# Designing a nanobody against the toxin CcdB

The target is CcdB from Myxococcota, a member of a bacterial toxin family known for poisoning DNA gyrase.

Target sequence, possibly a single domain: MAQFDVYKNVRGGKFSLLLDVQTDLLARLATRVVVPMATVKQYGATPISRLNPIFKIQGARYVLVFQELAAIEANGLGEQVGTLAAHRAELVAALDLLLTGI

Starting nanobody (VHH): QVQLVESGGGSVQAGGSLRLSCAASGTSGIPLLYGWFRQAPGKEREGVAALNILTGRTYYADSVKGRFTVSLDNAKNTVYLQMNSLKPEDTALYYCAALYLVLGSGGYSSLRHYWGQGTQVTVSA

Predicted starting complex, target first:
């Protein structure tokens, strides 16, 4: 598991994918910090600038819903379907905005 | 619940150094952000330094940049503020703060803020 890998959500539903934002500093924990992802269609709401970036995963466009940051057990992560590590700068900016307000 | 205990405050002459410590204990959550704040008499509380655990990035107020360094000893769950080249205007009550992601019953999680009691730093001319 690497930071910014994308997994299927075992529970399914509106947030069908999960972005793993866990850091190596917390790697020993049984839980993972995740950002839920929904297709643009299923999300339905207007994305919040910088906090809800949109990326394409396996041909579909997904909204990353950083304000729904959550902790889950590792067994809630299904199959890995991709990574967003190439977009690290934008993802880091969203995490900084969420946590610091700047 | 999380408890934050500051130490390392005291009196020092201008140009001196102090190292503040903040030990975190009693946690059932995941630390996401540690910060240092200060409040001088008659002033509003201001942010001094912060460490984003998820990104590893640090942030400093302009007034302390280059003089103060925030760091983490992850094994001890202790965050530090190294304060060098201290000035009389650095005199304040210094607080440690943390933002945790806490897993509640039913699998829900929430963001929780915790604050230490504060430790006094006094810098004489």
């Amino acid at each position: 598991m690497a930071q910014f890998d994308v997994y299927k959500n075992v529970r399914g539903g509106k947030f069908s994918l999960l972005l793993d934002v866990q850091t190596d500093l917390l790697a020993r924990l049984a839980t993972r910090v995740v950002v839920p992802m929904a297709t643009v269609k299923q999300y339905g709401a207007t994305p919040i600038s910088r906090l809800n970036p949109i990326f394409k995963i396996q041909g579909a466009r997904y909204v990353l819903v950083f304000q729904e940051l959550a902790a889950i057990e590792a067994n809630g992560l299904g199959e890995q379907v991709g990574t967003l590590a190439a977009h690290r700068a934008e993802l880091v900016a969203a995490l900084d905005l969420l946590l610091t307000g700047i | 619940q999380v408890q934050l205990v500051e130490s390392g405050g005291g009196s020092v002459q201008a140009g001196g150094s102090l190292r503040l410590s903040c030990a975190a204990s009693g946690t059932s959550g995941i630390p996401l952000l540690y910060g240092w704040f200060r409040q001088a008499p008659g002033k509003e509380r201001e942010g001094v330094a912060a460490l984003n655990i998820l990104t590893g990035r640090t942030y400093y107020a302009d007034s302390v940049k280059g003089r103060f360094t925030v760091s983490l000893d992850n094994a001890k769950n202790t965050v530090y503020l190294q304060m060098n080249s201290l000035k009389p205007e650095d005199t304040a009550l210094y607080y440690c703060a943390a933002l945790y992601l806490v897993l509640g019953s039913g699998g829900y999680s929430s963001l929780r803020h915790y604050w230490g009691q504060g430790t006094q730093v006094t810098v004489s001319a």

The site on the target spans helical residues such as Val92, Leu95, Asp96 and Leu99, strand residues such as Val33, Ala70 and Ala71, and loop residues including Gln3, Thr23, Leu25 and Leu26.

All structures and outcomes here come from computation, so a real experiment might disagree. Each round makes one mutation in the best design so far. Residues are numbered sequentially along each chain, without an antibody numbering scheme.

## Round 1: Position 113

What happens when the binder's histidine 113, in CDR3, is changed to leucine?

Result: The mutation is predicted to impair binding and is dropped. Neither His113 nor Leu113 makes lasting contact with the target, so the contacts do not explain the loss.

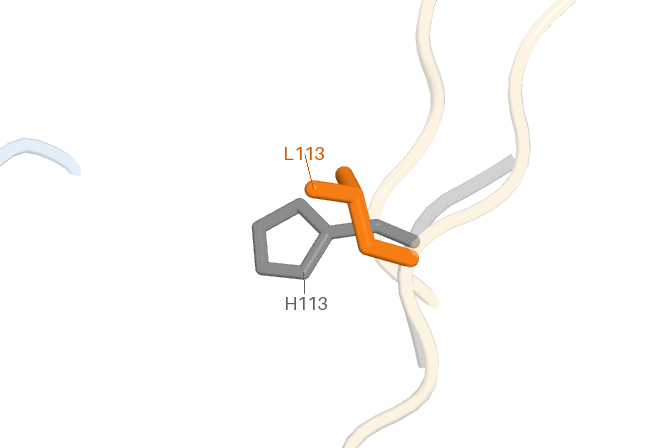
Histidine 113 to leucine, with no target residue near enough to draw; close-ups show the old side chain in gray, the new in orange and target residues in blue. Only one of the repeated predictions is pictured each time, with dashes for its possible hydrogen bonds; the description keeps to bonds found in a majority of the models.

## Round 2: Position 32

How does the design respond to changing leucine 32 to phenylalanine in CDR1?

Result: The change is computed to be strongly unfavorable, and leucine stays. Leu32 rests against the target's Leu99, whereas the mutant cannot be placed reliably. A rigid ring may be too bulky here, though there is no dependable structure to confirm it.

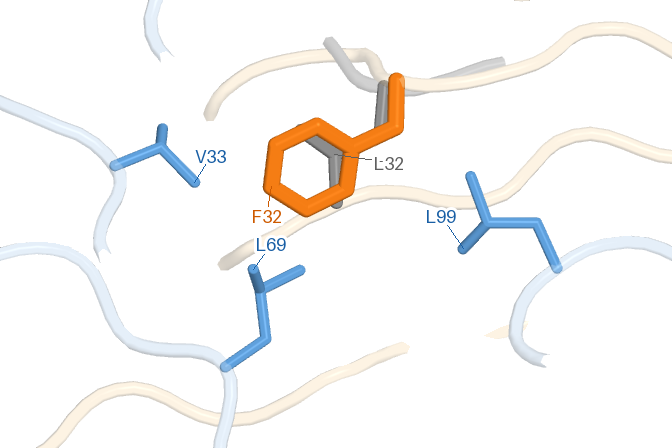
Leucine 32 to phenylalanine, with target Val33, Leu69 and Leu99.

## Round 3: Position 54

What is the effect of leucine 54 to serine, in CDR2?

Result: Serine is predicted to impair binding severely and is rejected. Leu54 lies against the target's Leu95 and hydrogen-bonds to its Gln3 through the backbone. With serine, the binding geometry becomes uncertain. Serine could in principle make the same backbone bond, so the missing hydrophobic side chain is the likelier cause.

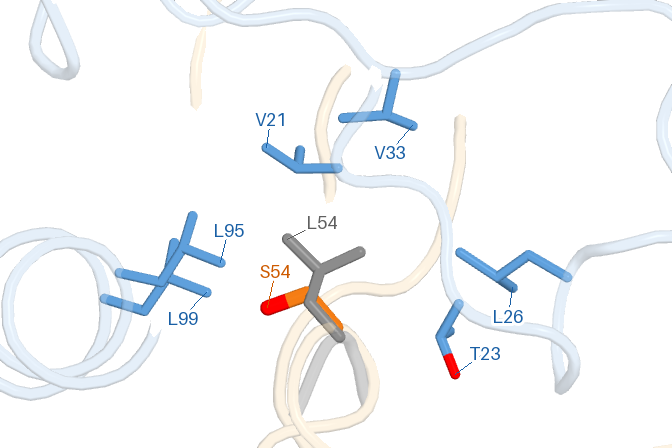
Leucine 54 to serine, with target Val21, Thr23, Leu26, Val33, Leu95 and Leu99.

## Round 4: Position 113

How does histidine 113 to tryptophan fare?

Result: This mutation is predicted to improve binding and is carried forward. Where histidine has no stable contact, Trp113 just grazes the target's Leu99, and the binder's Leu33 now settles against that same residue. The large indole ring may reach and organize this hydrophobic edge in a way that histidine and leucine cannot. Its direct contact is so light that the benefit could be partly indirect.

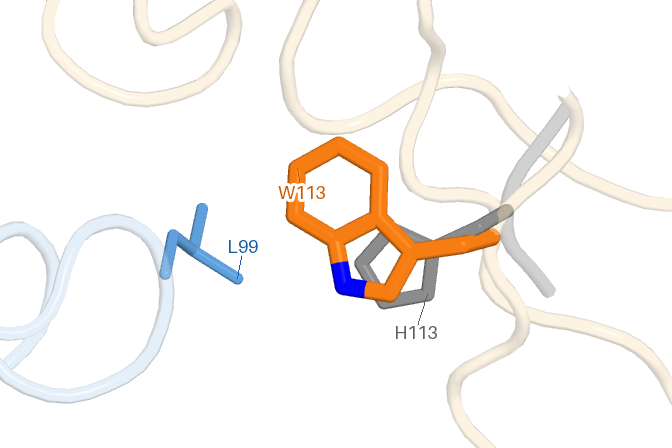
Histidine 113 to tryptophan, with target Leu99.

## Round 5: Position 52

What follows from changing asparagine 52 to aspartate in CDR2?

Result: The computed effect is highly unfavorable, so asparagine remains. Asn52 hydrogen-bonds to the target's Asp96. Aspartate has nearly the same shape, but lacks the amide that donates a hydrogen bond and brings a negative charge close to another. Repulsion in place of a hydrogen bond probably accounts for the loss.

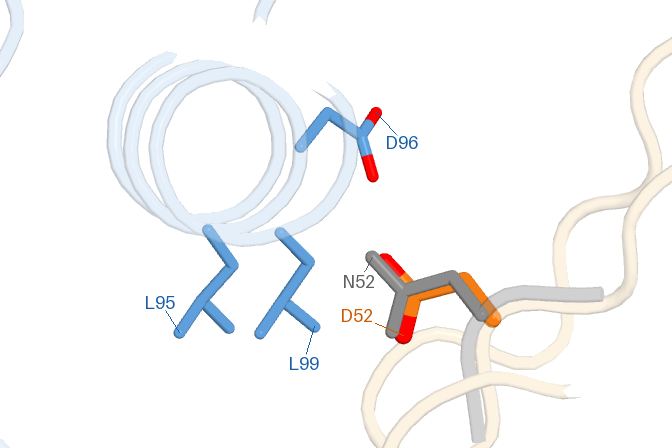
Asparagine 52 to aspartate, with target Leu95, Asp96 and Leu99.

## Round 6: Position 57

What does arginine 57 to tyrosine, also in CDR2, do?

Result: It is predicted to impair binding greatly and is discarded. Arg57 both leans on the target's Val92 and forms a salt bridge with its Asp96. Tyr57 preserves the Val92 contact but has no positive charge for the bridge. Together with round 5, this suggests that Asp96 needs complementary partners.

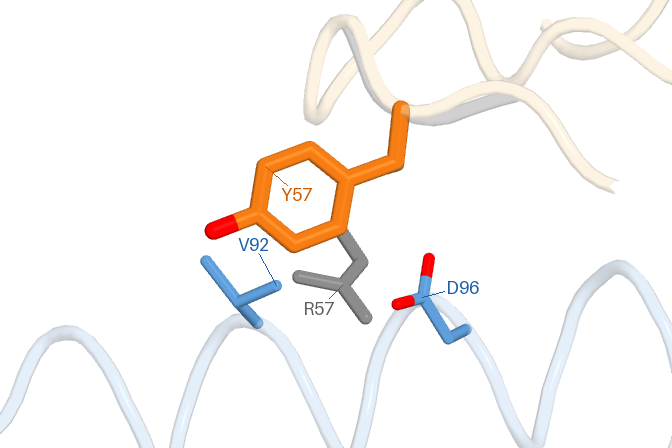
Arginine 57 to tyrosine, with target Val92 and Asp96.

## Round 7: Position 53

How does isoleucine 53 to leucine, in CDR2, compare with the best design so far?

Result: The swap is computed to be favorable, and Leu53 joins Trp113 in the design. Both isomers sit against the target's Leu25 and Leu26, but Leu53 adds a backbone hydrogen bond to its Thr23. Next door, the binder's Leu54 gains contact with target Val21 and Leu99. Meanwhile, binder Pro31 loses contact with target Leu26, and binder Tyr59 with target Asp96. Moving the side-chain branch one carbon away from the backbone may let CDR2 seat more closely.

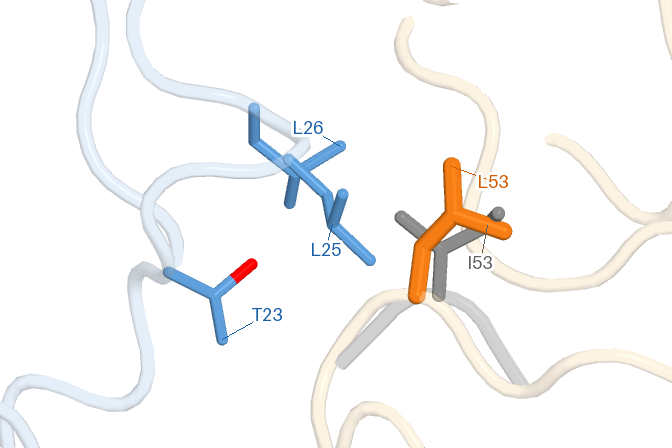
Isoleucine 53 to leucine, with target Thr23, Leu25 and Leu26.

## Round 8: Position 54

What happens on changing leucine 54 to glutamine?

Result: Glutamine is predicted to impair binding sharply, and leucine is retained. Leu54 now nestles among the target's Val21, Val33, Leu95 and Leu99, while keeping its backbone bond to Gln3. The mutant yields no trustworthy arrangement. Glutamine is much closer to leucine in size than serine is, so the two outcomes suggest that this pocket needs nonpolar character as well as volume.

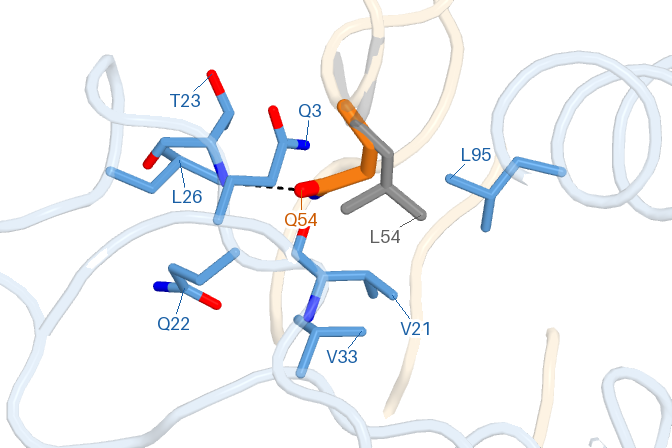
Leucine 54 to glutamine, with target Gln3, Val21, Gln22, Thr23, Leu26, Val33 and Leu95.

## Round 9: Position 53

What is the outcome of leucine 53 to lysine?

Result: The mutation is computed to be very unfavorable and is set aside. Lys53 keeps leucine's contacts with target Thr23, Leu25 and Leu26, and adds a hydrogen bond to the Leu25 backbone. Binder Tyr59 also picks up target Asp96 and Thr100. These gains do not explain the loss. One possibility is that drawing a charged group out of water beside a hydrophobic patch costs more than the new bond returns.

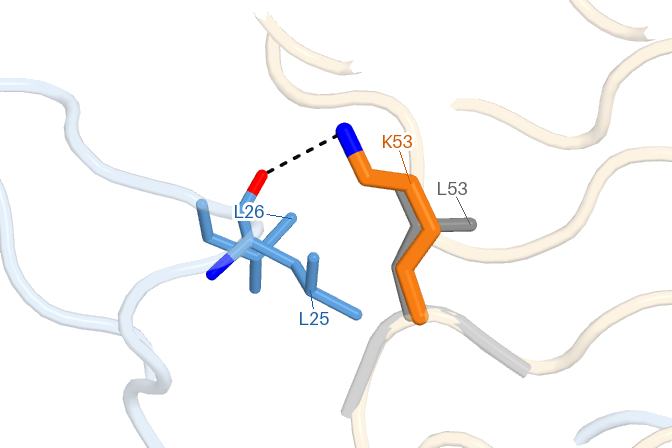
Leucine 53 to lysine, with target Leu25 and Leu26.

## Round 10: Position 33

How does the design take leucine 33 to phenylalanine in CDR1?

Result: A large loss of binding is predicted, so Leu33 stays. Leucine touches the target's Leu99, while Phe33 meets its Thr100 instead. The backbone bond from binder Leu53 to target Thr23 also disappears. The ring may shift the nanobody enough to disturb the neighboring CDR2 loop.

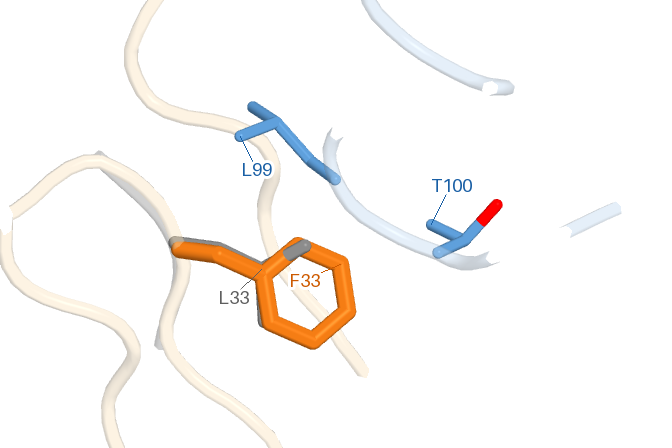
Leucine 33 to phenylalanine, with target Leu99 and Thr100.

## Round 11: Position 55

What comes of threonine 55 to glutamine in CDR2?

Result: This change is predicted to impair binding heavily and is not kept. Thr55 fits against Val92 and Leu95 on the target's helix, but the mutant's placement is too uncertain to interpret. Threonine is compact and offers a methyl group to this nonpolar surface, which a longer, amide-tipped side chain may suit poorly.

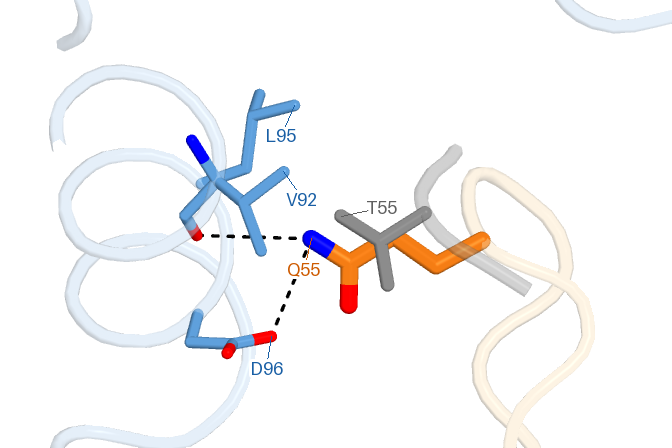
Threonine 55 to glutamine, with target Val92, Leu95 and Asp96.

## Round 12: Position 56

What does glycine 56 to histidine do in CDR2?

Result: Predicted binding is essentially unchanged, and the best design so far keeps glycine. Gly56 only brushes the target's Leu25, whereas His56 makes fuller contact with it. There appears to be room for a side chain, but any gain may be offset by losing glycine's backbone freedom.

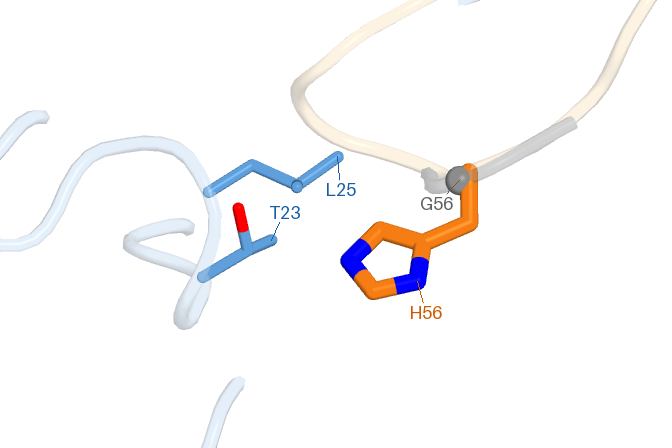
Glycine 56 to histidine, with target Thr23 and Leu25.

## Round 13: Position 109

How does serine 109 to leucine, in CDR3, turn out?

Result: Leucine is computed to be markedly unfavorable, and serine is retained. Ser109 touches the target's Ala70 and hydrogen-bonds to the backbone of its Ala71. Leu109 contacts both alanines but loses that bond, while binder Tyr59 gains contact with target Asp96 and Thr100. The edge of a strand exposes polar backbone groups, which probably suit a small hydroxyl better than extra hydrocarbon.

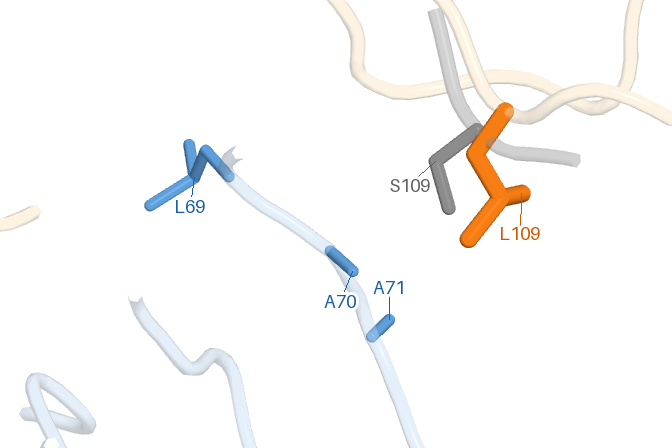
Serine 109 to leucine, with target Leu69, Ala70 and Ala71.

## Round 14: Position 59

What is the effect of tyrosine 59 to tryptophan in CDR2?

Result: The mutation is computed to be about neutral, so tyrosine stays. Tyr59 hydrogen-bonds to target Asp96 in the starting design, but by now it rests on target Ile102. Trp59 does the same, suggesting that either aromatic ring can serve.

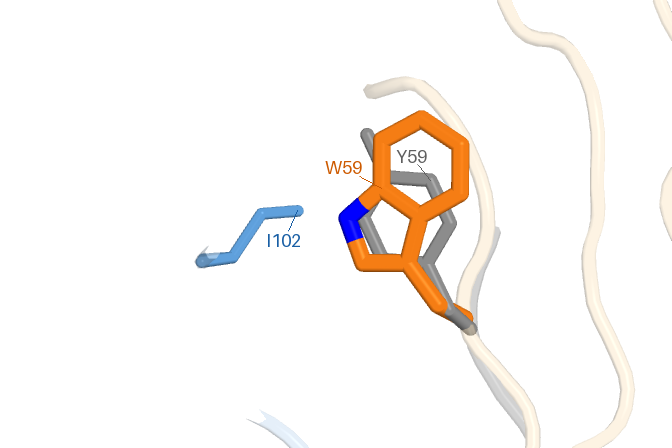
Tyrosine 59 to tryptophan, with target Ile102.

## Round 15: Position 32

What happens with leucine 32 to tyrosine?

Result: Tyrosine is predicted to impair binding drastically and is rejected. Leu32 lies against the target's Leu99, and once again its replacement leaves no reliable model of the complex. Phenylalanine behaves similarly without a hydroxyl, so the shared ring is the more likely problem.

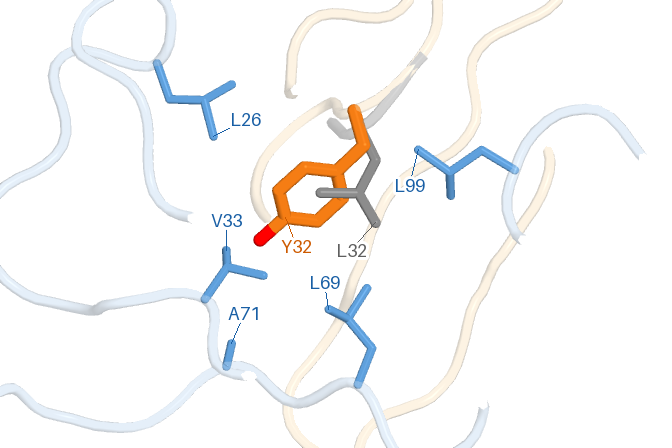
Leucine 32 to tyrosine, with target Leu26, Val33, Leu69, Ala71 and Leu99.

## Round 16: Position 53

How does leucine 53 to threonine compare?

Result: The prediction is strongly unfavorable, and leucine remains. Thr53 gives up the contacts with target Leu25 and Leu26 and only skims Thr23, without the backbone bond. The binder's Leu54 and its own Leu99, in CDR3, both lose touch with the target's Leu99, although binder Tyr59 gains target Thr100. Threonine is short, polar and branched next to the backbone like isoleucine. Of the residues tried, leucine seems to offer the best combination of reach, shape and nonpolar character.

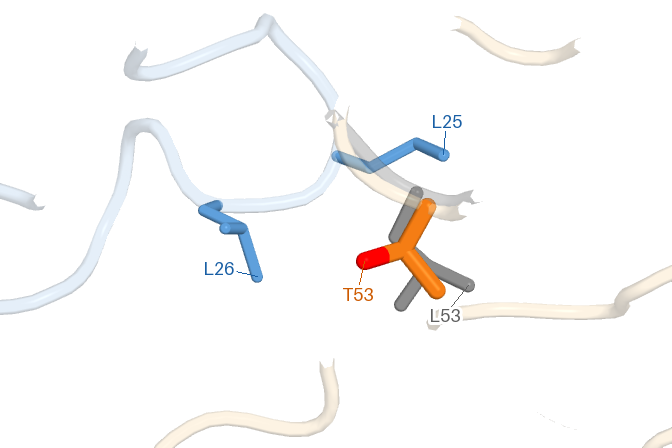
Leucine 53 to threonine, with target Leu25 and Leu26.

## The final design

The best design overall carries histidine 113 to tryptophan and isoleucine 53 to leucine. It is predicted to bind far better than the starting nanobody, with moderate confidence in the modelled interface.

Final sequence: QVQLVESGGGSVQAGGSLRLSCAASGTSGIPLLYGWFRQAPGKEREGVAALNLLTGRTYYADSVKGRFTVSLDNAKNTVYLQMNSLKPEDTALYYCAALYLVLGSGGYSSLRWYWGQGTQVTVSA

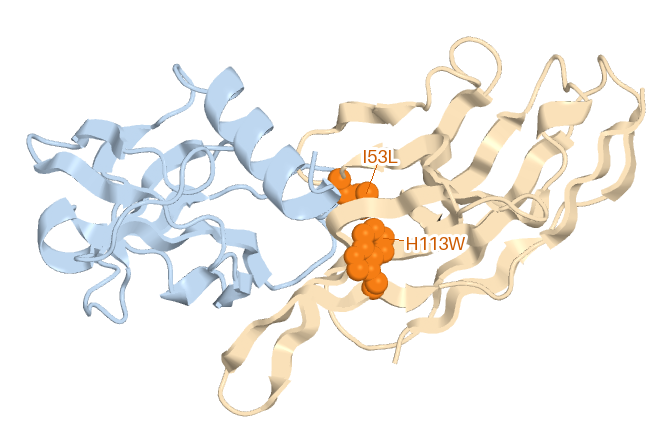
The final complex, with the target in pale blue, the binder in pale orange and the side chains that differ from the start as orange spheres.

## What this target wants from a binder

The predictions favor aliphatic side chains across the target's hydrophobic face. Binder Leu53 covers target Leu25 and Leu26, Leu54 fills the pocket between Val21, Val33, Leu95 and Leu99, and Leu32 and Leu33 meet the target's Leu99. Compact Thr55 suits the target's helix, and tryptophan is preferred at binder position 113. Binder Ile30, Asn74, Leu99, Leu101 and Leu103 also contact the target, but their preferences are untested.

They also favor specific polar partners: binder Asn52 and positively charged Arg57 for target Asp96, and Ser109 for the target's Ala71 backbone. Binder position 56 tolerates histidine, and 59 tolerates tryptophan, with no computed gain.

The changes to avoid, by these predictions, are aromatic rings at binder positions 32 and 33, polar or charged side chains at 53 and 54, glutamine at 55, a negative charge beside target Asp96, and trading the salt bridge at 57 or the hydrogen bond at 109 for nonpolar contact alone.